Reshaping a nanobody against archaeal ribosomal protein eL33

The target is eL33, a protein of the large ribosomal subunit in Archaea. The site is a stretch of beta strands and neighboring loops, with hydrophobic side chains bordered by charged ones. The binder is a nanobody (VHH) of 119 residues.

Target sequence: MKGIILNYARGKHNQRNHHMLIEIEGVKSREEASRFIGRKVIWKSKTGKKIMGKIVKPHGEKGVVRARFDIGLPGQALGDEVLIR

Starting nanobody: EVQLVESGGGLVQPGGSLRLSCAASGFTFSSYVMSWVRQAPGKGLEWVSYIGGYSGVTNYADSVKGRFTISRDNSKNTLYLQMNSLRAEDTASYYCARKSFSSGGYDVWGQGTLVTVSS

All structures and outcomes here are computed rather than measured, so real binding may differ. Residues are numbered sequentially along each chain, with no antibody numbering scheme.

In the starting model, the nanobody's Val33 (CDR1), Lys99 and Phe101 (both CDR3) gather around target Ile4, while Tyr50 and Val57 of CDR2 cover target Leu6. Hydrogen bonds reach the target's Asn7, Glu23 and Glu81, as well as its backbone at Leu6 and Gly79. Each mutant is made from the best design so far and compared with it.

1. My guess from the modelling is that S102E strengthens binding. Ser102 in CDR3 only grazes target Lys2 and Glu81, whereas Glu102 hydrogen-bonds to that lysine. The charges might suggest a salt bridge, but the bond comes from the nanobody's backbone, so the benefit may lie in how the loop sits. Nanobody Lys99 loses its contact with target Ile4, and the replacement is carried forward nonetheless.

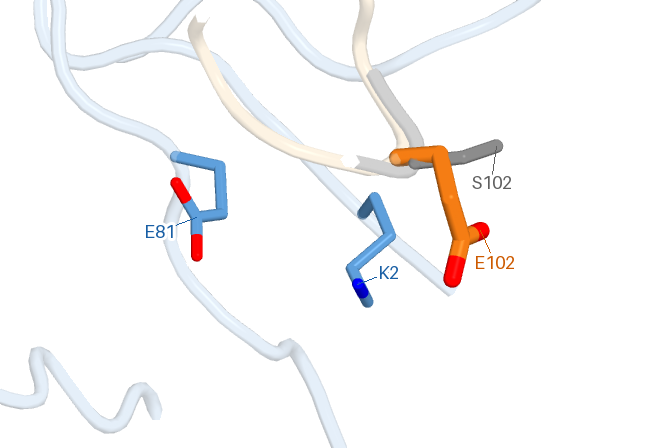
S102E beside target Lys2 and Glu81, with the old side chain in gray, the new one in orange and target residues in blue. Throughout, dashed lines are the polar contacts of just the one model drawn; a bond that most other predictions lack is treated as absent in the text.

2. The pair Y50Q/S55R is predicted to underperform the best design so far by a wide margin. In CDR2, Tyr50 lies against target Leu6, Leu78 and Gly79 and bonds to the target backbone, while Ser55 bonds to target Glu23. The mutant cannot be placed reliably, so there are no new contacts to read. Losing the ring or crowding the serine's spot could each be responsible.

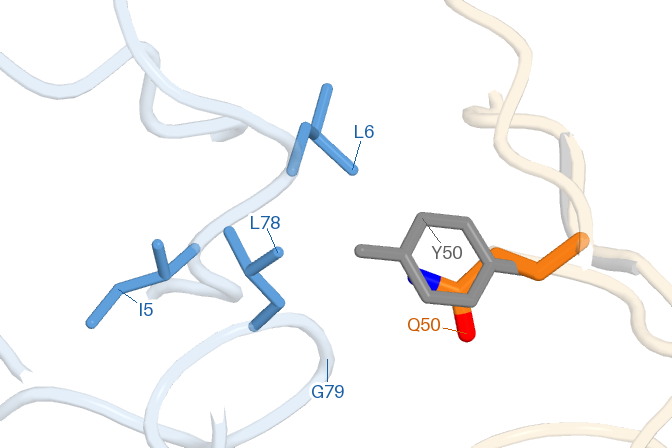
Y50Q laid onto the earlier design's pose, with target Ile5, Leu6, Leu78 and Gly79.

3. Bearing Y54R/Y106P, the nanobody is expected to bind more strongly. Arg54 in CDR2 rests against target Lys28 and Lys62 just as the tyrosine does, and position 106 in CDR3 makes no lasting contact either way. The differences appear elsewhere: nanobody Asn59 now bonds to the backbone of target Leu6 and touches target Asn7, and nanobody Lys99 regains target Ile4, though Gly104 in CDR3 loses its bond to target Glu81. The effect looks indirect and cannot be assigned to either replacement. Both stay.

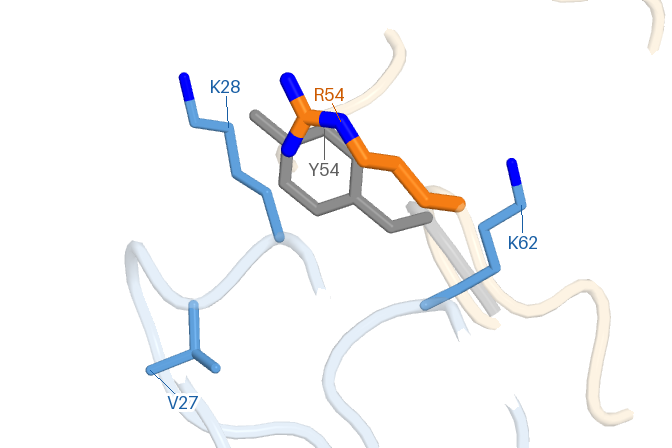
Y54R with target Val27, Lys28 and Lys62.

4. The affinity predicted for S55D/E102R/S103D falls far below that of the best design so far. No dependable binding mode emerges, but the old contacts suggest charge repulsion. Nanobody Asp55 replaces a serine bonded to target Glu23, nanobody Arg102 would sit by target Lys2, and nanobody Asp103 would approach target Asp80 and Glu81.

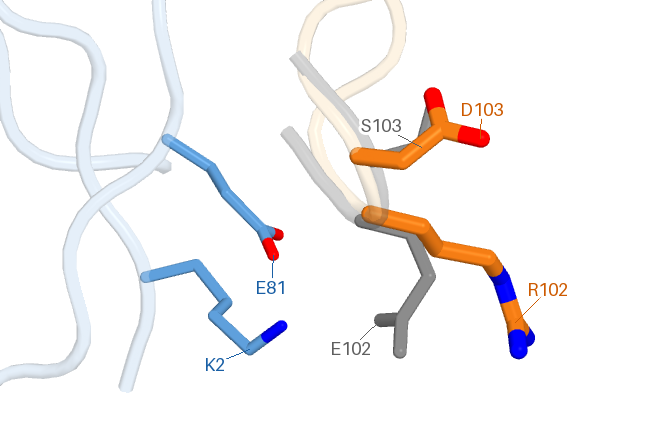
S103D and E102R laid onto the earlier design's pose, with target Lys2 and Glu81.

5. I expect S100R/G104T to weaken binding greatly. These small CDR3 residues only skim the surface, Ser100 at target Ile4 and Gly104 at target Gly79, Asp80 and Glu81. With both enlarged, the model finds no convincing complex. Perhaps the loop needs small residues here to hold its shape.

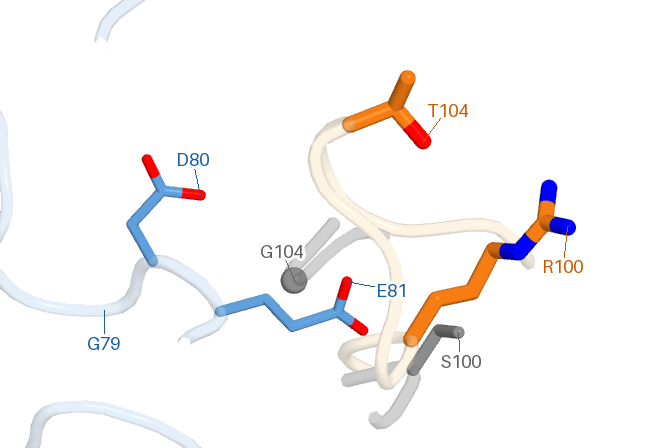
S100R and G104T with target Gly79, Asp80 and Glu81.

6. The set Y50H/V57I/T58D outperforms the best design so far in the prediction. All are in CDR2. His50 keeps the tyrosine's packing and backbone bond at target Leu6 but gives up target Leu78 and Gly79. Ile57 retains the valine's contacts with target Leu6 and Leu21 and adds target Val64, plausibly filling this hydrophobic patch better. Asp58 bonds through its backbone to target Asn7, as the threonine does, and nanobody Asn59 loses its bond to target Leu6. No replacement can be credited alone, and the whole set is carried forward.

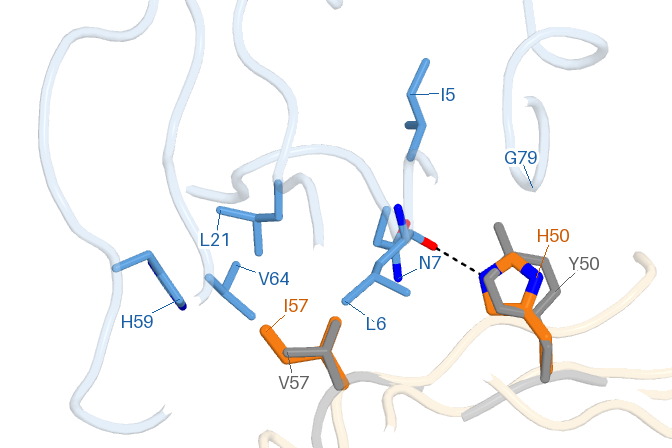
Y50H and V57I with target residues including Leu6, Asn7, Leu21, Val64 and Gly79.

7. With F101V, the nanobody is predicted to bind much less strongly. The Phe101 ring in CDR3 spans target Lys2, Gly3, Ile4, Glu23 and Glu25, of which valine reaches only Ile4 and Glu25. Nanobody Val33 also parts from target Glu23, and nanobody Lys99 from target Ile4. As a lone replacement, this is good evidence that the position needs more than hydrophobicity, probably the reach and flat face of a ring.

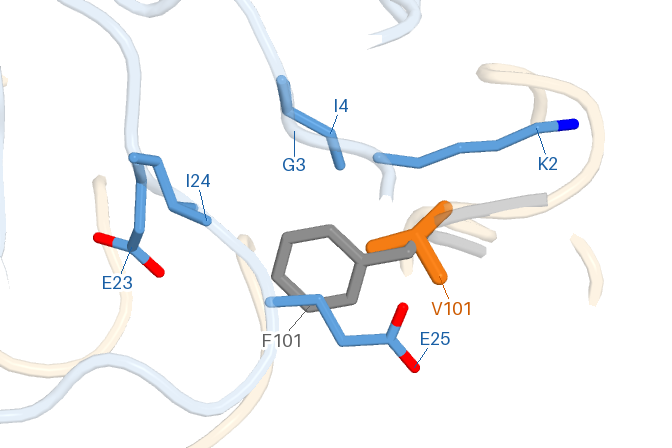
F101V with target Lys2, Gly3, Ile4, Glu23, Ile24 and Glu25.

8. The computed affinity of F101L/E102W trails far behind that of the best design so far. Of the phenylalanine's partners, nanobody Leu101 keeps only target Glu25. Trp102 beside it preserves the backbone bond to target Lys2 and removes a negative charge close to target Glu25. That relief might be expected to help, so the lost ring is my likelier suspect.

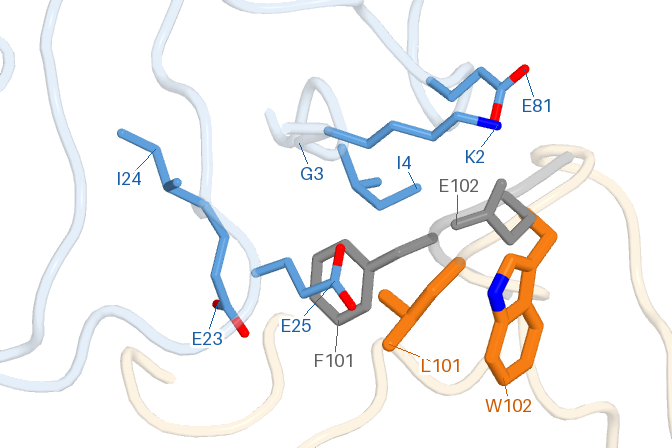
F101L and E102W with target residues including Lys2, Ile4, Glu23, Glu25 and Glu81.

9. My reading of the model is that S55A/D58S/F101L sharply weakens binding. Beforehand, nanobody Ser55 makes only glancing contact, and nanobody Asp58 holds target Asn7 through backbone atoms that serine also has. The mutant has no trustworthy placement. Removing the Phe101 ring from CDR3 again seems a likely cause, though the CDR2 replacements may contribute.

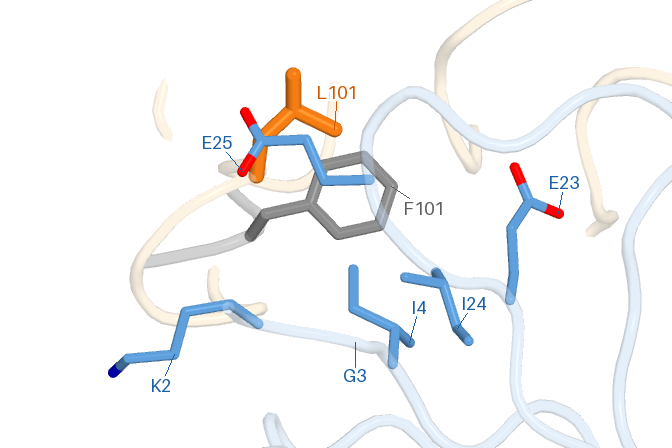
F101L laid onto the earlier design's pose, with target Lys2 to Ile4 and Glu23 to Glu25.

10. The combination V33R/S55R/G104N is predicted to fare far worse than the best design so far. Val33 in CDR1 nestles against target Ile4, Leu6 and Glu23, while nanobody Ser55 and Gly104 hardly meet the target. The model settles on no clear arrangement for the mutant. A long, charged arginine probably fits poorly in the valine's largely hydrophobic spot, but the other replacements add bulk too.

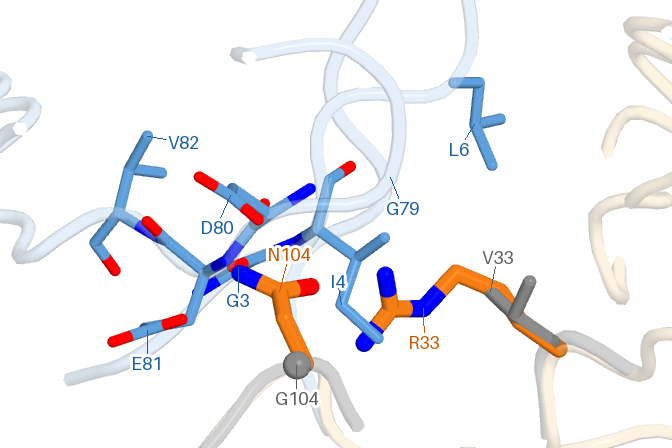
V33R and G104N laid onto the earlier design's pose, with target residues including Ile4, Leu6, Asp80 and Glu81.

11. Carrying K99Y/G104R, the nanobody binds less strongly in the model. In CDR3, Tyr99 keeps the lysine's contact with target Ile4 but trades its packing and backbone bond at target Gly79 for a bond to target Glu81. Nanobody Arg104 reaches well beyond the glycine, forming a salt bridge with target Asp80 and a bond to the backbone of target Lys44. Meanwhile, nanobody Val33 and Phe101 lose target Glu23, and nanobody Glu102 loses its bond to target Lys2. The new polar contacts apparently do not repay those losses.

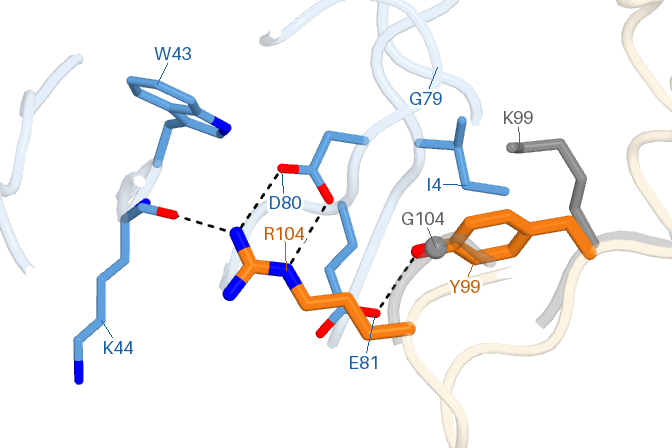
K99Y and G104R with target Ile4, Trp43, Lys44, Gly79, Asp80 and Glu81.

12. The affinity expected from G53S/F101Y/G104K is lower than that of the best design so far. Ser53 in CDR2 keeps the glycine's backbone bond to target Glu23 and adds a side-chain bond. In CDR3, Tyr101 bonds to that same glutamate in place of packing against it, and Lys104 forms salt bridges with target Asp80 and Glu81. These additions do not explain the decline. It may reflect nanobody Lys99 leaving target Ile4 and nanobody Glu102 losing its bond to target Lys2.

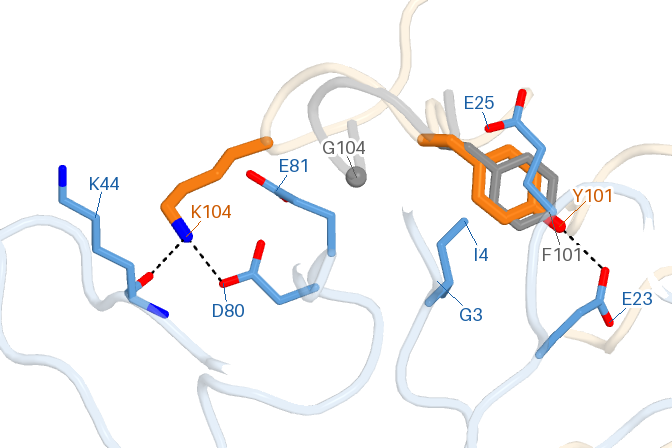
F101Y and G104K with target residues including Ile4, Glu23, Lys44, Asp80 and Glu81.

13. Going by the prediction, R54Y/S55E/G104T weakens binding a great deal. In CDR2, Tyr54 leaves target Lys28 and engages target Glu23, Lys62 and Gly63, while Glu55 bonds to the backbone of target Glu61 and Lys62. Thr104 in CDR3 merely brushes target Glu81. The whole nanobody shifts, its Val33 and Phe101 losing target Glu23 and its Lys99 losing target Ile4. I infer that the new CDR2 contacts come at the expense of the central fit.

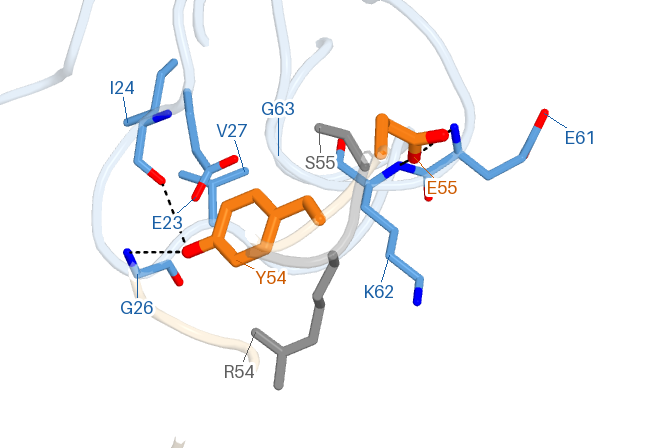
R54Y and S55E with target residues including Glu23, Glu61, Lys62 and Gly63.

14. The single replacement G104N underperforms the best design so far in the calculation. Unlike the glycine, Asn104 in CDR3 leans on target Glu81 and bonds to its backbone. However, nanobody Lys99 loses target Ile4, and the bond from nanobody Glu102 to target Lys2 disappears. This isolates position 104 and suggests that a side chain there disturbs the rest of the loop, even when it finds a partner.

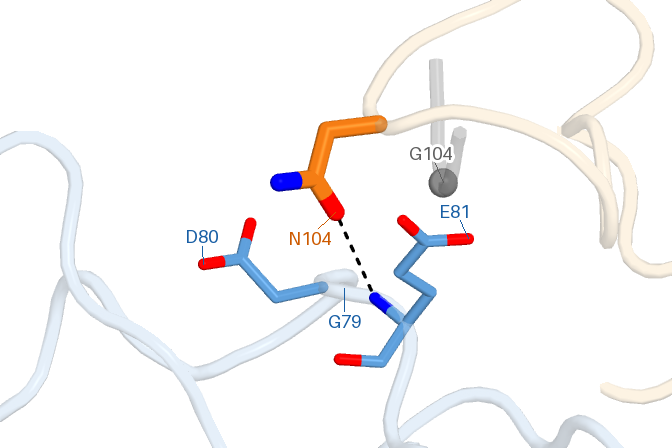
G104N with target Gly79, Asp80 and Glu81.

15. Bearing I57F/F101Y, the nanobody is expected to bind far less strongly. Ile57 in CDR2 fits against target Leu6, Leu21 and Val64, and Phe101 in CDR3 covers the patch around target Gly3. No reliable complex is found after the change. Since Tyr101 still allows a defined placement in mutant 12, I suspect Phe57 is too bulky, although it is never tested alone.

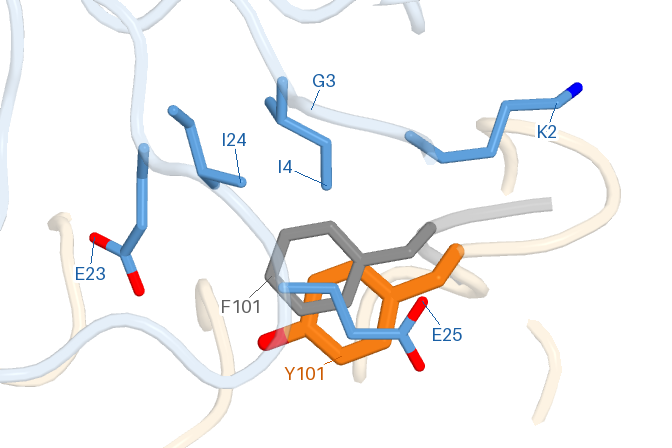
F101Y laid onto the earlier design's pose, with target Lys2 to Ile4 and Glu23 to Glu25.

16. The modelled affinity of S31Y/N59Y/S103R trails that of the best design so far. Where the serines make little contact, Tyr31 in CDR1 bonds to target Lys28 and the backbone of Arg103 in CDR3 bonds to target Glu81. Tyr59 in CDR2 keeps target Asn7 and adds target Tyr8 and Leu78. Yet nanobody Val33 loses target Glu23 and nanobody Lys99 loses target Ile4, so gains at the rim may again be loosening the center.

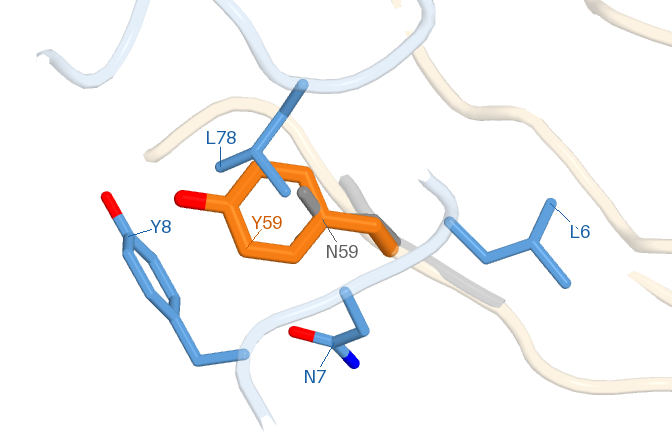
N59Y with target Leu6, Asn7, Tyr8 and Leu78.

17. My expectation from the model is that S100G weakens binding severely. Neither serine nor glycine at this CDR3 position does more than graze the target. The losses fall elsewhere: nanobody Lys99 stops packing against target Gly79, and nanobody Val33 and Phe101 lose target Glu23. Glycine may make the backbone too flexible to hold the residues on either side in place.

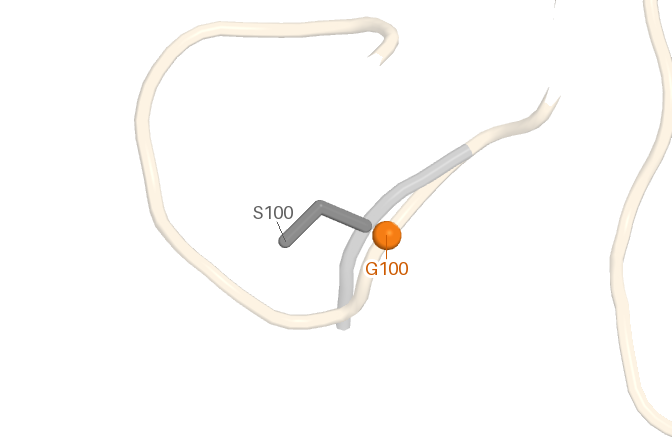
S100G, with no target residue close enough to be drawn.

The best design overall is mutant 6, which carries Y50H/Y54R/V57I/T58D/S102E/Y106P. It is predicted to bind far better than the starting nanobody, and its interface is modelled with confidence.

Final sequence: EVQLVESGGGLVQPGGSLRLSCAASGFTFSSYVMSWVRQAPGKGLEWVSHIGGRSGIDNYADSVKGRFTISRDNSKNTLYLQMNSLRAEDTASYYCARKSFESGGPDVWGQGTLVTVSS

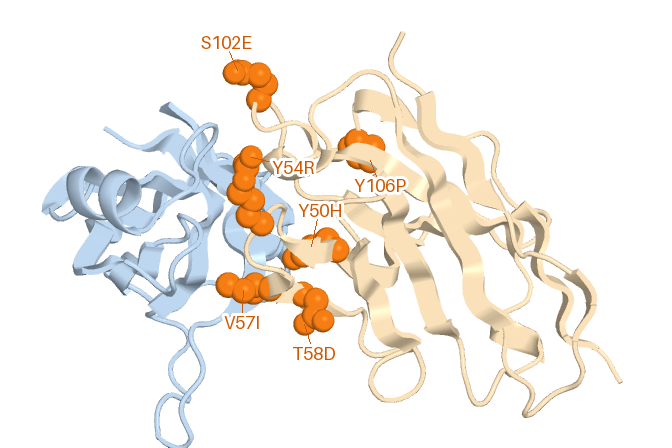
The whole final complex, with the target in pale blue, the nanobody in pale orange and side chains that differ from the start as orange spheres.

For this target, the predictions favor close hydrophobic coverage of its Ile4 and Leu6. On the nanobody, that means a compact Val33 touching both, an aliphatic Ile57 against target Leu6, Leu21 and Val64, and, most clearly, the Phe101 ring across target Lys2 to Ile4, Glu23 and Glu25. Around this center they favor hydrogen bonds involving backbone. Nanobody His50 and Lys99 offer polar side chains to the target backbone at Leu6 and Gly79, while the nanobody backbone at Gly53, Asp58 and Glu102 meets target Glu23, Asn7 and Lys2. Nanobody Arg54 and Glu102 are tolerated despite like charges nearby.

The predictions also favor keeping the nanobody's Ser100 and Gly104, which seem to support CDR3 while scarcely touching the target, and probably its Ser55, though that is only ever replaced alongside other residues. They argue against a smaller side chain at nanobody position 101 and, less certainly, against bulk at 33 or 57. Extra hydrogen bonds or salt bridges toward target Asp80 and Glu81 also deserve caution, since every mutant that gains them gives up contacts elsewhere and is predicted to bind less well.